# A nanobody against a pyridoxamine 5'-phosphate oxidase family protein

The target is a pyridoxamine 5'-phosphate oxidase family protein from Burkholderiales, or possibly one domain of it. The binder is a 121-residue nanobody.

Target sequence: MSQPHEPMALPPPALNALQRCCPVLVLSVDADGYARSTYSWAVAVGKDVLRFGVDGGGATDANLTREGRVSIQLIGEGGMNLLLRGPVCRLPSNPLALGEIDMRAWQMRLAGQQDQAWLGVRTSALRYHATESAAETALRELEARIGLELLVPGCLLA

Starting nanobody: QVQLVESGGGLVQAGGSLRLSCAASGFITNDAMMWWYRQAPGKEREWVAAIDVETDTTWYADSVKGRFTISRDNAKNTVYLQMNSLKPEDTAVYYCNVFQSERGGLWVSYWGQGTQVTVSA

Here is the predicted structure of the unmutated complex.
């Protein structure tokens, strides 16, 4: 074998960002054929596997259940703009421990990726900021909690 | 548990070279990614080089490509960063990182305490 194919792994900028809670857009297709984009958060749980949150019982949850696949848009600082895609499964069963937020974990195995960054550009990271500065810390703490909940073994995958 | 200790930092003139070492204690998994990061004063920590333990494939940030080389010594459980053609903007604390699977399938990131590199004009 003289020309091995590159393994399907997250590129280092994406893997770096996904080592902690990383904002993403979860892309799916509604039953009527329109694209749907939903802001959420993801973490890497392997070199080619990421987990992300989805509102329980919402349209994205239904779309992913029906189609068994997802696309994820990752936009980070320094010119990172990646489309990631692959088969997806809902993890058993409990909502993340986020108080009244009903967020459920899904897991995607990477099957395709496309670098969409133009040469010579830099990007701002996709990220919420609180409108009141006093609430910014609480927002960062919520994101950190989401990241930790996505990583909890035994709670997310049987 | 993995513990990481960096060494080899110091003061060097622009155009010079340094070699950083990161000694790992504990078990490094075959599927691990090992990284060098740096953090300059007032800036966020940024990755500069990475190596996949399984394949020995290497990656570099654009700012250091062609000047820095990451490598490993399997026998010593050590990762290196050879830094050539150093510039004042390379001045930073350099950190070693290991991202690997643990029992139960969870992936965990480990960090060293860092080593200072200062490049004078």
């Amino acid at each position: 074998m003289s020309q091995p194919h590159e393994p399907m792994a997250l590129p280092p900028p994406a893997l770096n960002a996904l080592q902690r809670c990383c904002p993403v857009l979860v892309l799916s297709v509604d039953a009527d054929g329109y694209a749907r984009s939903t802001y959420s958060w993801a973490v890497a749980v392997g070199k080619d596997v990421l987990r992300f949150g989805v509102d329980g019982g919402g349209a994205t949850d239904a779309n992913l259940t029906r189609e068994g696949r997802v696309s994820i848009q990752l936009i980070g600082e320094g010119g990172m703009n990646l489309l990631l895609r692959g088969p997806v499964c809902r993890l058993p069963s409990n909502p993340l421990a986020l108080g009244e937020i009903d967020m459920r974990a899904w897991q995607m195995r990477l099957a395709g990726q496309q670098d969409q960054a133009w040469l010579g550009v830099r990007t701002s990271a996709l990220r919420y900021h609180a409108t009141e500065s006093a609430a910014e810390t609480a927002l960062r703490e919520l994101e950190a909690r989401i990241g930790l909940e996505l990583l909890v073994p035994g709670c997310l995958l049987a | 548990q993995v513990q990481l200790v960096e060494s080899g930092g110091g003061l060097v003139q622009a155009g010079g070279s340094l070699r950083l070492s990161c000694a790992a204690s504990g078990f490094i998994t075959n599927d691990a990614m090992m990284w060098w990061y740096r953090q300059a004063p007032g800036k966020e920590r940024e990755w500069v080089a990475a190596i996949d333990v399984e394949t020995d494939t290497t990656w570099y940030a654009d700012s250091v490509k062609g000047r820095f080389t990451i490598s490993r010594d399997n026998a010593k459980n050590t990762v290196y960063l050879q830094m050539n053609s150093l510039k004042p903007e390379d001045t930073a604390v350099y950190y070693c990182n290991v991202f690997q699977s643990e029992r139960g399938g969870l992936w965990v990131s480990y960090w060293g305490q860092g080593t200072q590199v200062t490049v004078s004009a």

The target site includes helix residues P12, P13, L15, N16 and Q19, strand residues A44, V45 and G46, and loop residues E6, K47 and P153. Numbering runs sequentially along each chain, with no antibody scheme.

All structures are computed, and so is every verdict on whether binding rises, falls or holds. Each design makes swaps in the parent, the best nanobody so far, and is compared with it.

## The binder loops around target K47

The first design swaps M to L at position 33 in CDR1 and D to G at position 56 in CDR2. M33 rests against target L15 and K47, while D56 has no steady partner. Predicted binding is reduced. L33 keeps both neighbours, but binder F99 loses target L15. Branched leucine may fit differently, or glycine may loosen CDR2.

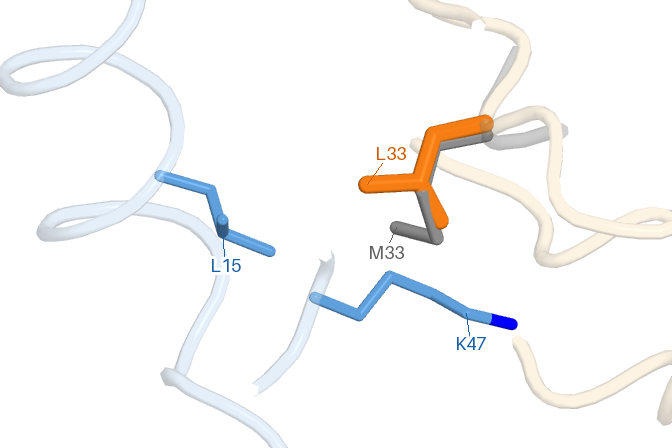
M to L at position 33 beside target L15 and K47, with the old side chain gray, the new one orange and target residues blue. Here and below, any dashes link polar atoms that lie close in one sampled model; the text follows the consensus of the predictions, so the two can differ.

Next come D to G at position 52 and F to Y at position 99. D52 lies against target K47 and forms a salt bridge with it; F99, in CDR3, covers target L15 and Q19. This design ranks far lower, and its placement is uncertain. Glycine cannot pair with lysine, and tyrosine's hydroxyl may be hard to bury.

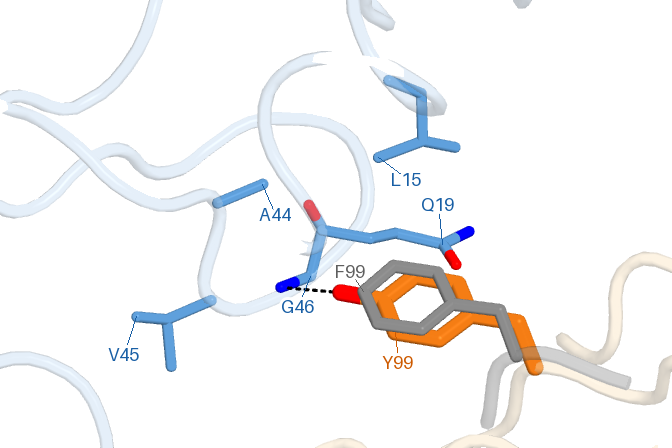
F to Y at position 99, with target L15, Q19 and A44 to G46.

Another design combines D to E at position 31, which grazes target K47, with M to W at position 33, next to target L15 and K47. It scores far below the parent and yields no reliable complex. Tryptophan's rigid rings may be too bulky here.

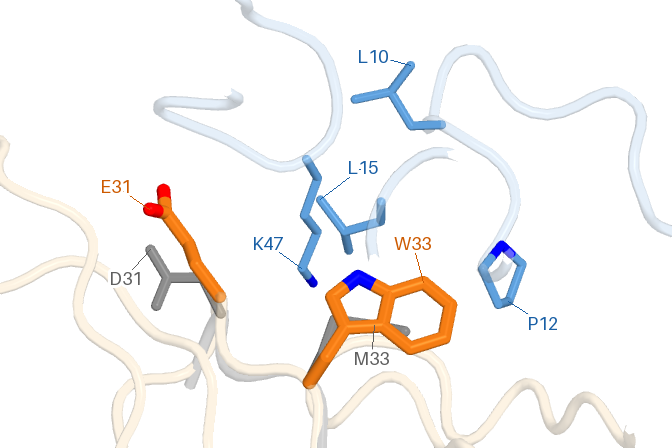
M to W at position 33 and D to E at position 31, with target L10, P12, L15 and K47.

M to W at position 33 returns alongside L to Y at position 106, where CDR3 leans on target L151 and P153. Predicted binding is greatly reduced, again with no dependable model. The shared tryptophan is the natural suspect, though it is never tested alone.

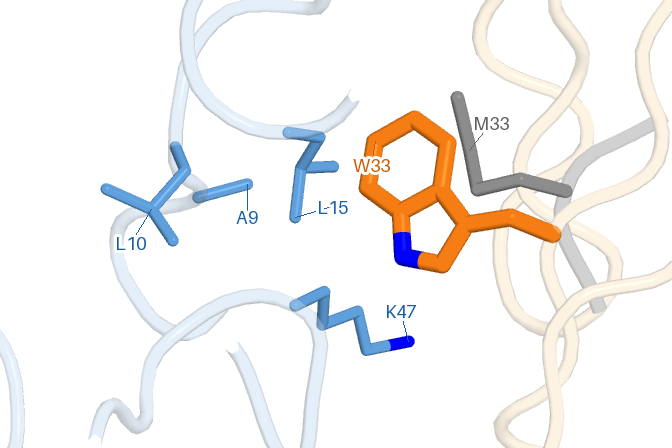
M to W at position 33, with target A9, L10, L15 and K47.

The following design has D to E at position 52, the salt bridge to target K47, and G to D at position 105, which brushes target V45. It ranks lower. E52 keeps the bridge but no longer nestles against K47, D105 still only brushes V45, and binder L106 loses target L151. Side-chain length may matter as well as charge.

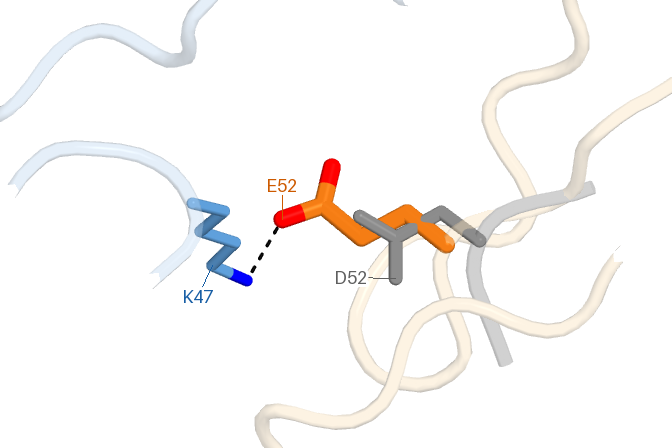
D to E at position 52, beside target K47.

## CDR3, CDR2 and the target helix

One design joins D to E at position 31, F to Y at position 99, G to N at position 105 and S to K at position 109. D31 and G105 lightly touch target K47 and V45, respectively; F99 covers target L15 and Q19, and S109 hydrogen-bonds to Q19. It scores below the parent, with an uncertain placement. Larger side chains may crowd Q19.

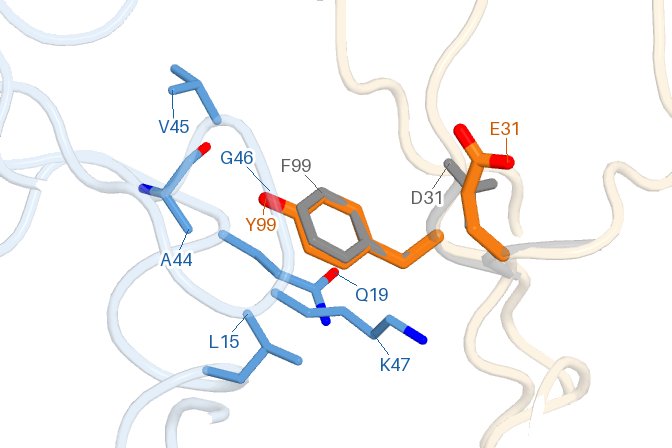
F to Y at position 99 and D to E at position 31, overlaid on the earlier pose near target L15, Q19 and K47.

In CDR2, D to N at position 52 accompanies W to V at position 59. The old residues meet target K47 and P12, respectively. The design ranks far lower and cannot be placed reliably. Asparagine lacks aspartate's charge, and valine lacks the flat ring that suits proline; either loss could be responsible.

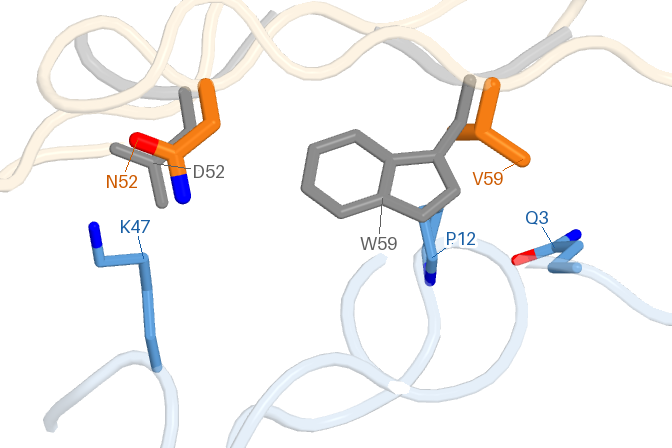
W to V at position 59 and D to N at position 52, with target Q3, P12 and K47.

CDR3 then receives L to V at position 106, against target L151 and P153, and S to G at position 109, bonded to target Q19. Predicted binding is essentially unchanged, so the parent stays. V106 keeps only P153, and G109 has no steady contact. Binder F99 loses target L15, and binder W107 its hydrogen bond to the target V45 backbone. Binder Y37 gains a hydrogen bond to Q19, perhaps compensating.

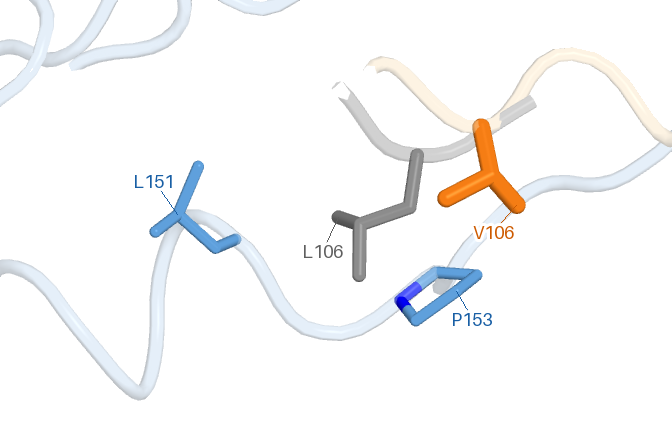
L to V at position 106, with target L151 and P153.

The next swaps are T to D at position 55, which has no steady partner, and F to L at position 99, over target L15 and Q19. This design ranks higher and becomes the parent. L99 keeps both contacts, while D55 makes none. Binder Y37 bonds to Q19, binder W107 trades its V45 backbone bond for contact with target A44, and binder L106 loses target L151. Smaller leucine may let the surfaces settle together, though D55 could also contribute.

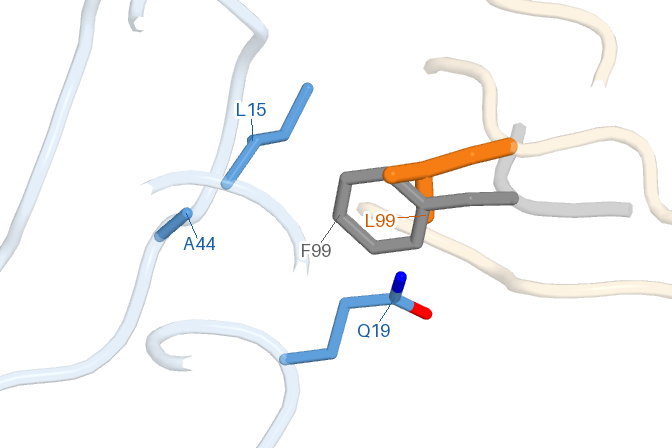
F to L at position 99, with target L15, Q19 and A44.

## The face spanning target P12, Q19 and K47

This design makes W to V at position 35, D to L at position 52, E to G at position 54 and L to W at position 99. W35 lies across target P12, L15 and N16, both acids pair with target K47, and L99 meets target L15 and Q19. Predicted binding falls steeply, leaving no trustworthy model. Losing the acids and reshaping the helix contacts are both plausible causes.

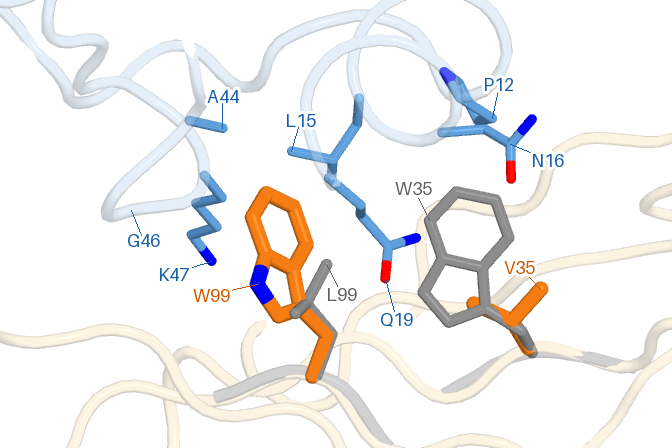
L to W at position 99 and W to V at position 35, overlaid on the earlier pose near target P12, L15, N16 and Q19.

Another brings D to V at position 31, E to L at position 54, W to S at position 59 and L to V at position 99. D31 grazes target K47 and E54 pairs with it, W59 covers target P12, and L99 meets target L15 and Q19. It ranks far lower, without a clear placement. Less negative charge near K47 and less cover for the helix could each explain this.

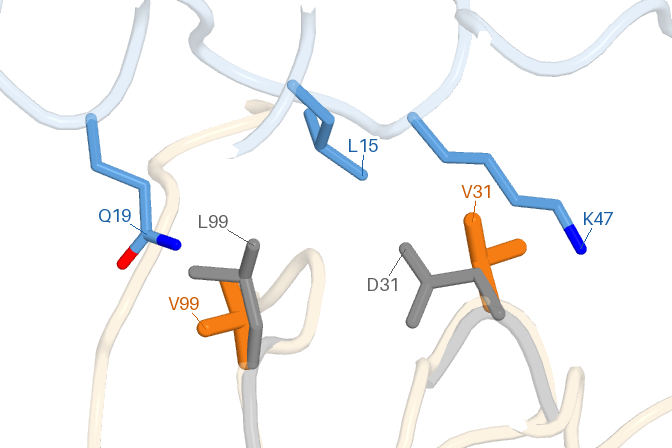
L to V at position 99 and D to V at position 31, overlaid on the earlier pose near target L15, Q19 and K47.

## CDR1, CDR3 and the target K47 and Q19 patches

T to S at position 29 is paired with G to S at position 104; neither old residue steadily touches the target. The design scores above the parent and replaces it. Neither serine gains a steady partner, so contacts do not explain the result.

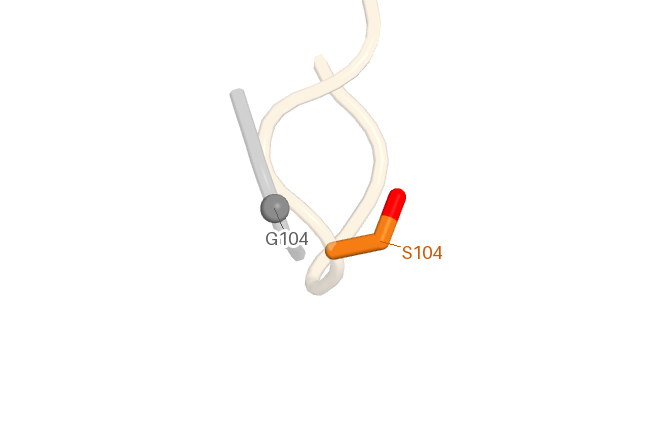
G to S at position 104, with no target residue close enough to draw.

Next are D to L at position 31, D to I at position 52, L to V at position 99 and S to D at position 109. D31 skims target K47 and D52 pairs with it, while L99 now rests on target Q19 and S109 just reaches it. Predicted binding is greatly reduced, and the arrangement is unresolved. Hydrophobic replacements probably leave K47 poorly matched, although the CDR3 swaps may share the blame.

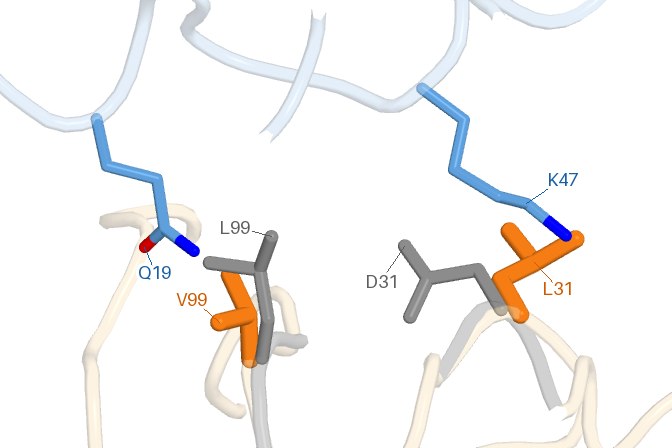
L to V at position 99 and D to L at position 31, overlaid on the earlier pose near target Q19 and K47.

A further design carries N to S at position 30, M to V at position 33, T to D at position 57 and E to D at position 102. Only M33 has a steady partner, target K47. It ranks higher and becomes the parent. V33 only skims target L15 and K47, and the other new residues make no steady contact. Binder D31 gains a backbone hydrogen bond to K47, while binder W47 loses target P12. Compact valine may give CDR1 room to approach, but no swap is isolated.

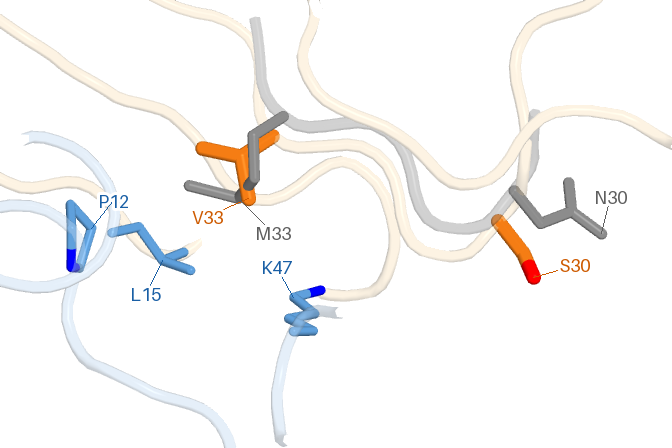
M to V at position 33 and N to S at position 30, with target P12, L15 and K47.

D to E at position 52, paired with target K47, now comes with S to F at position 109, hydrogen-bonded to target Q19. This scores far below the parent. E52 loses the bridge and lies against target P12. F109 presses on Q19 as binder L99 shifts from Q19 to target L15; binder W107 loses target A44, and binder D31 now rests against K47. The larger side chains may disturb both polar patches.

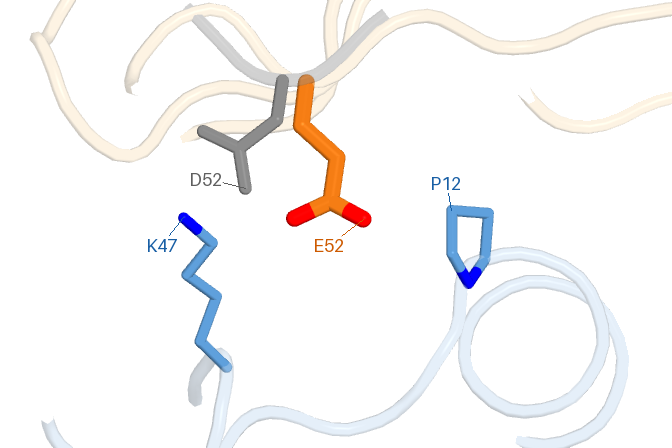
D to E at position 52, with target P12 and K47.

## What this target wants

The best design is the parent that introduced V33. It ranks far higher than the start, has a confidently modelled interface, and also carries S29, S30, D55, D57, L99, D102 and S104.

Final nanobody: QVQLVESGGGLVQAGGSLRLSCAASGFISSDAVMWWYRQAPGKEREWVAAIDVEDDDTWYADSVKGRFTISRDNAKNTVYLQMNSLKPEDTAVYYCNVLQSDRSGLWVSYWGQGTQVTVSA

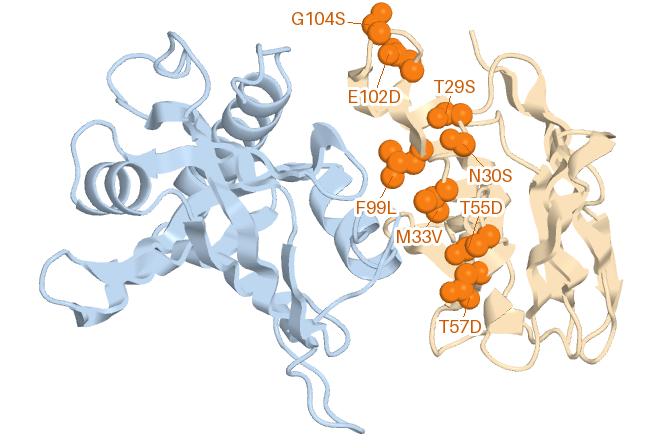
The final complex, with the target pale blue, the binder pale orange and side chains that differ from the start as orange spheres.

The predictions favor aromatic cover for the target helix around P12 to N16, supplied by binder W35, Y37, W47 and W59, and a large ring, binder W107, along target A44 to K47. Of these, only W35 and W59 are ever swapped. Target Q19 suits leucine at binder position 99, with hydrogen bonds from binder Y37 and S109, though the serine appears dispensable. A modest hydrophobic side chain at binder position 106 serves target P153.

For target K47, the predictions favor aspartate at binder position 52, with the binder D31 backbone alongside and compact valine at 33. Binder E54 is less clearly useful, since it ends up near the like-charged target E6.

They argue against replacing D52, shrinking W35 or W59, and adding bulk at binder positions 33, 99 or 109. Every design combines swaps, so each preference remains an inference.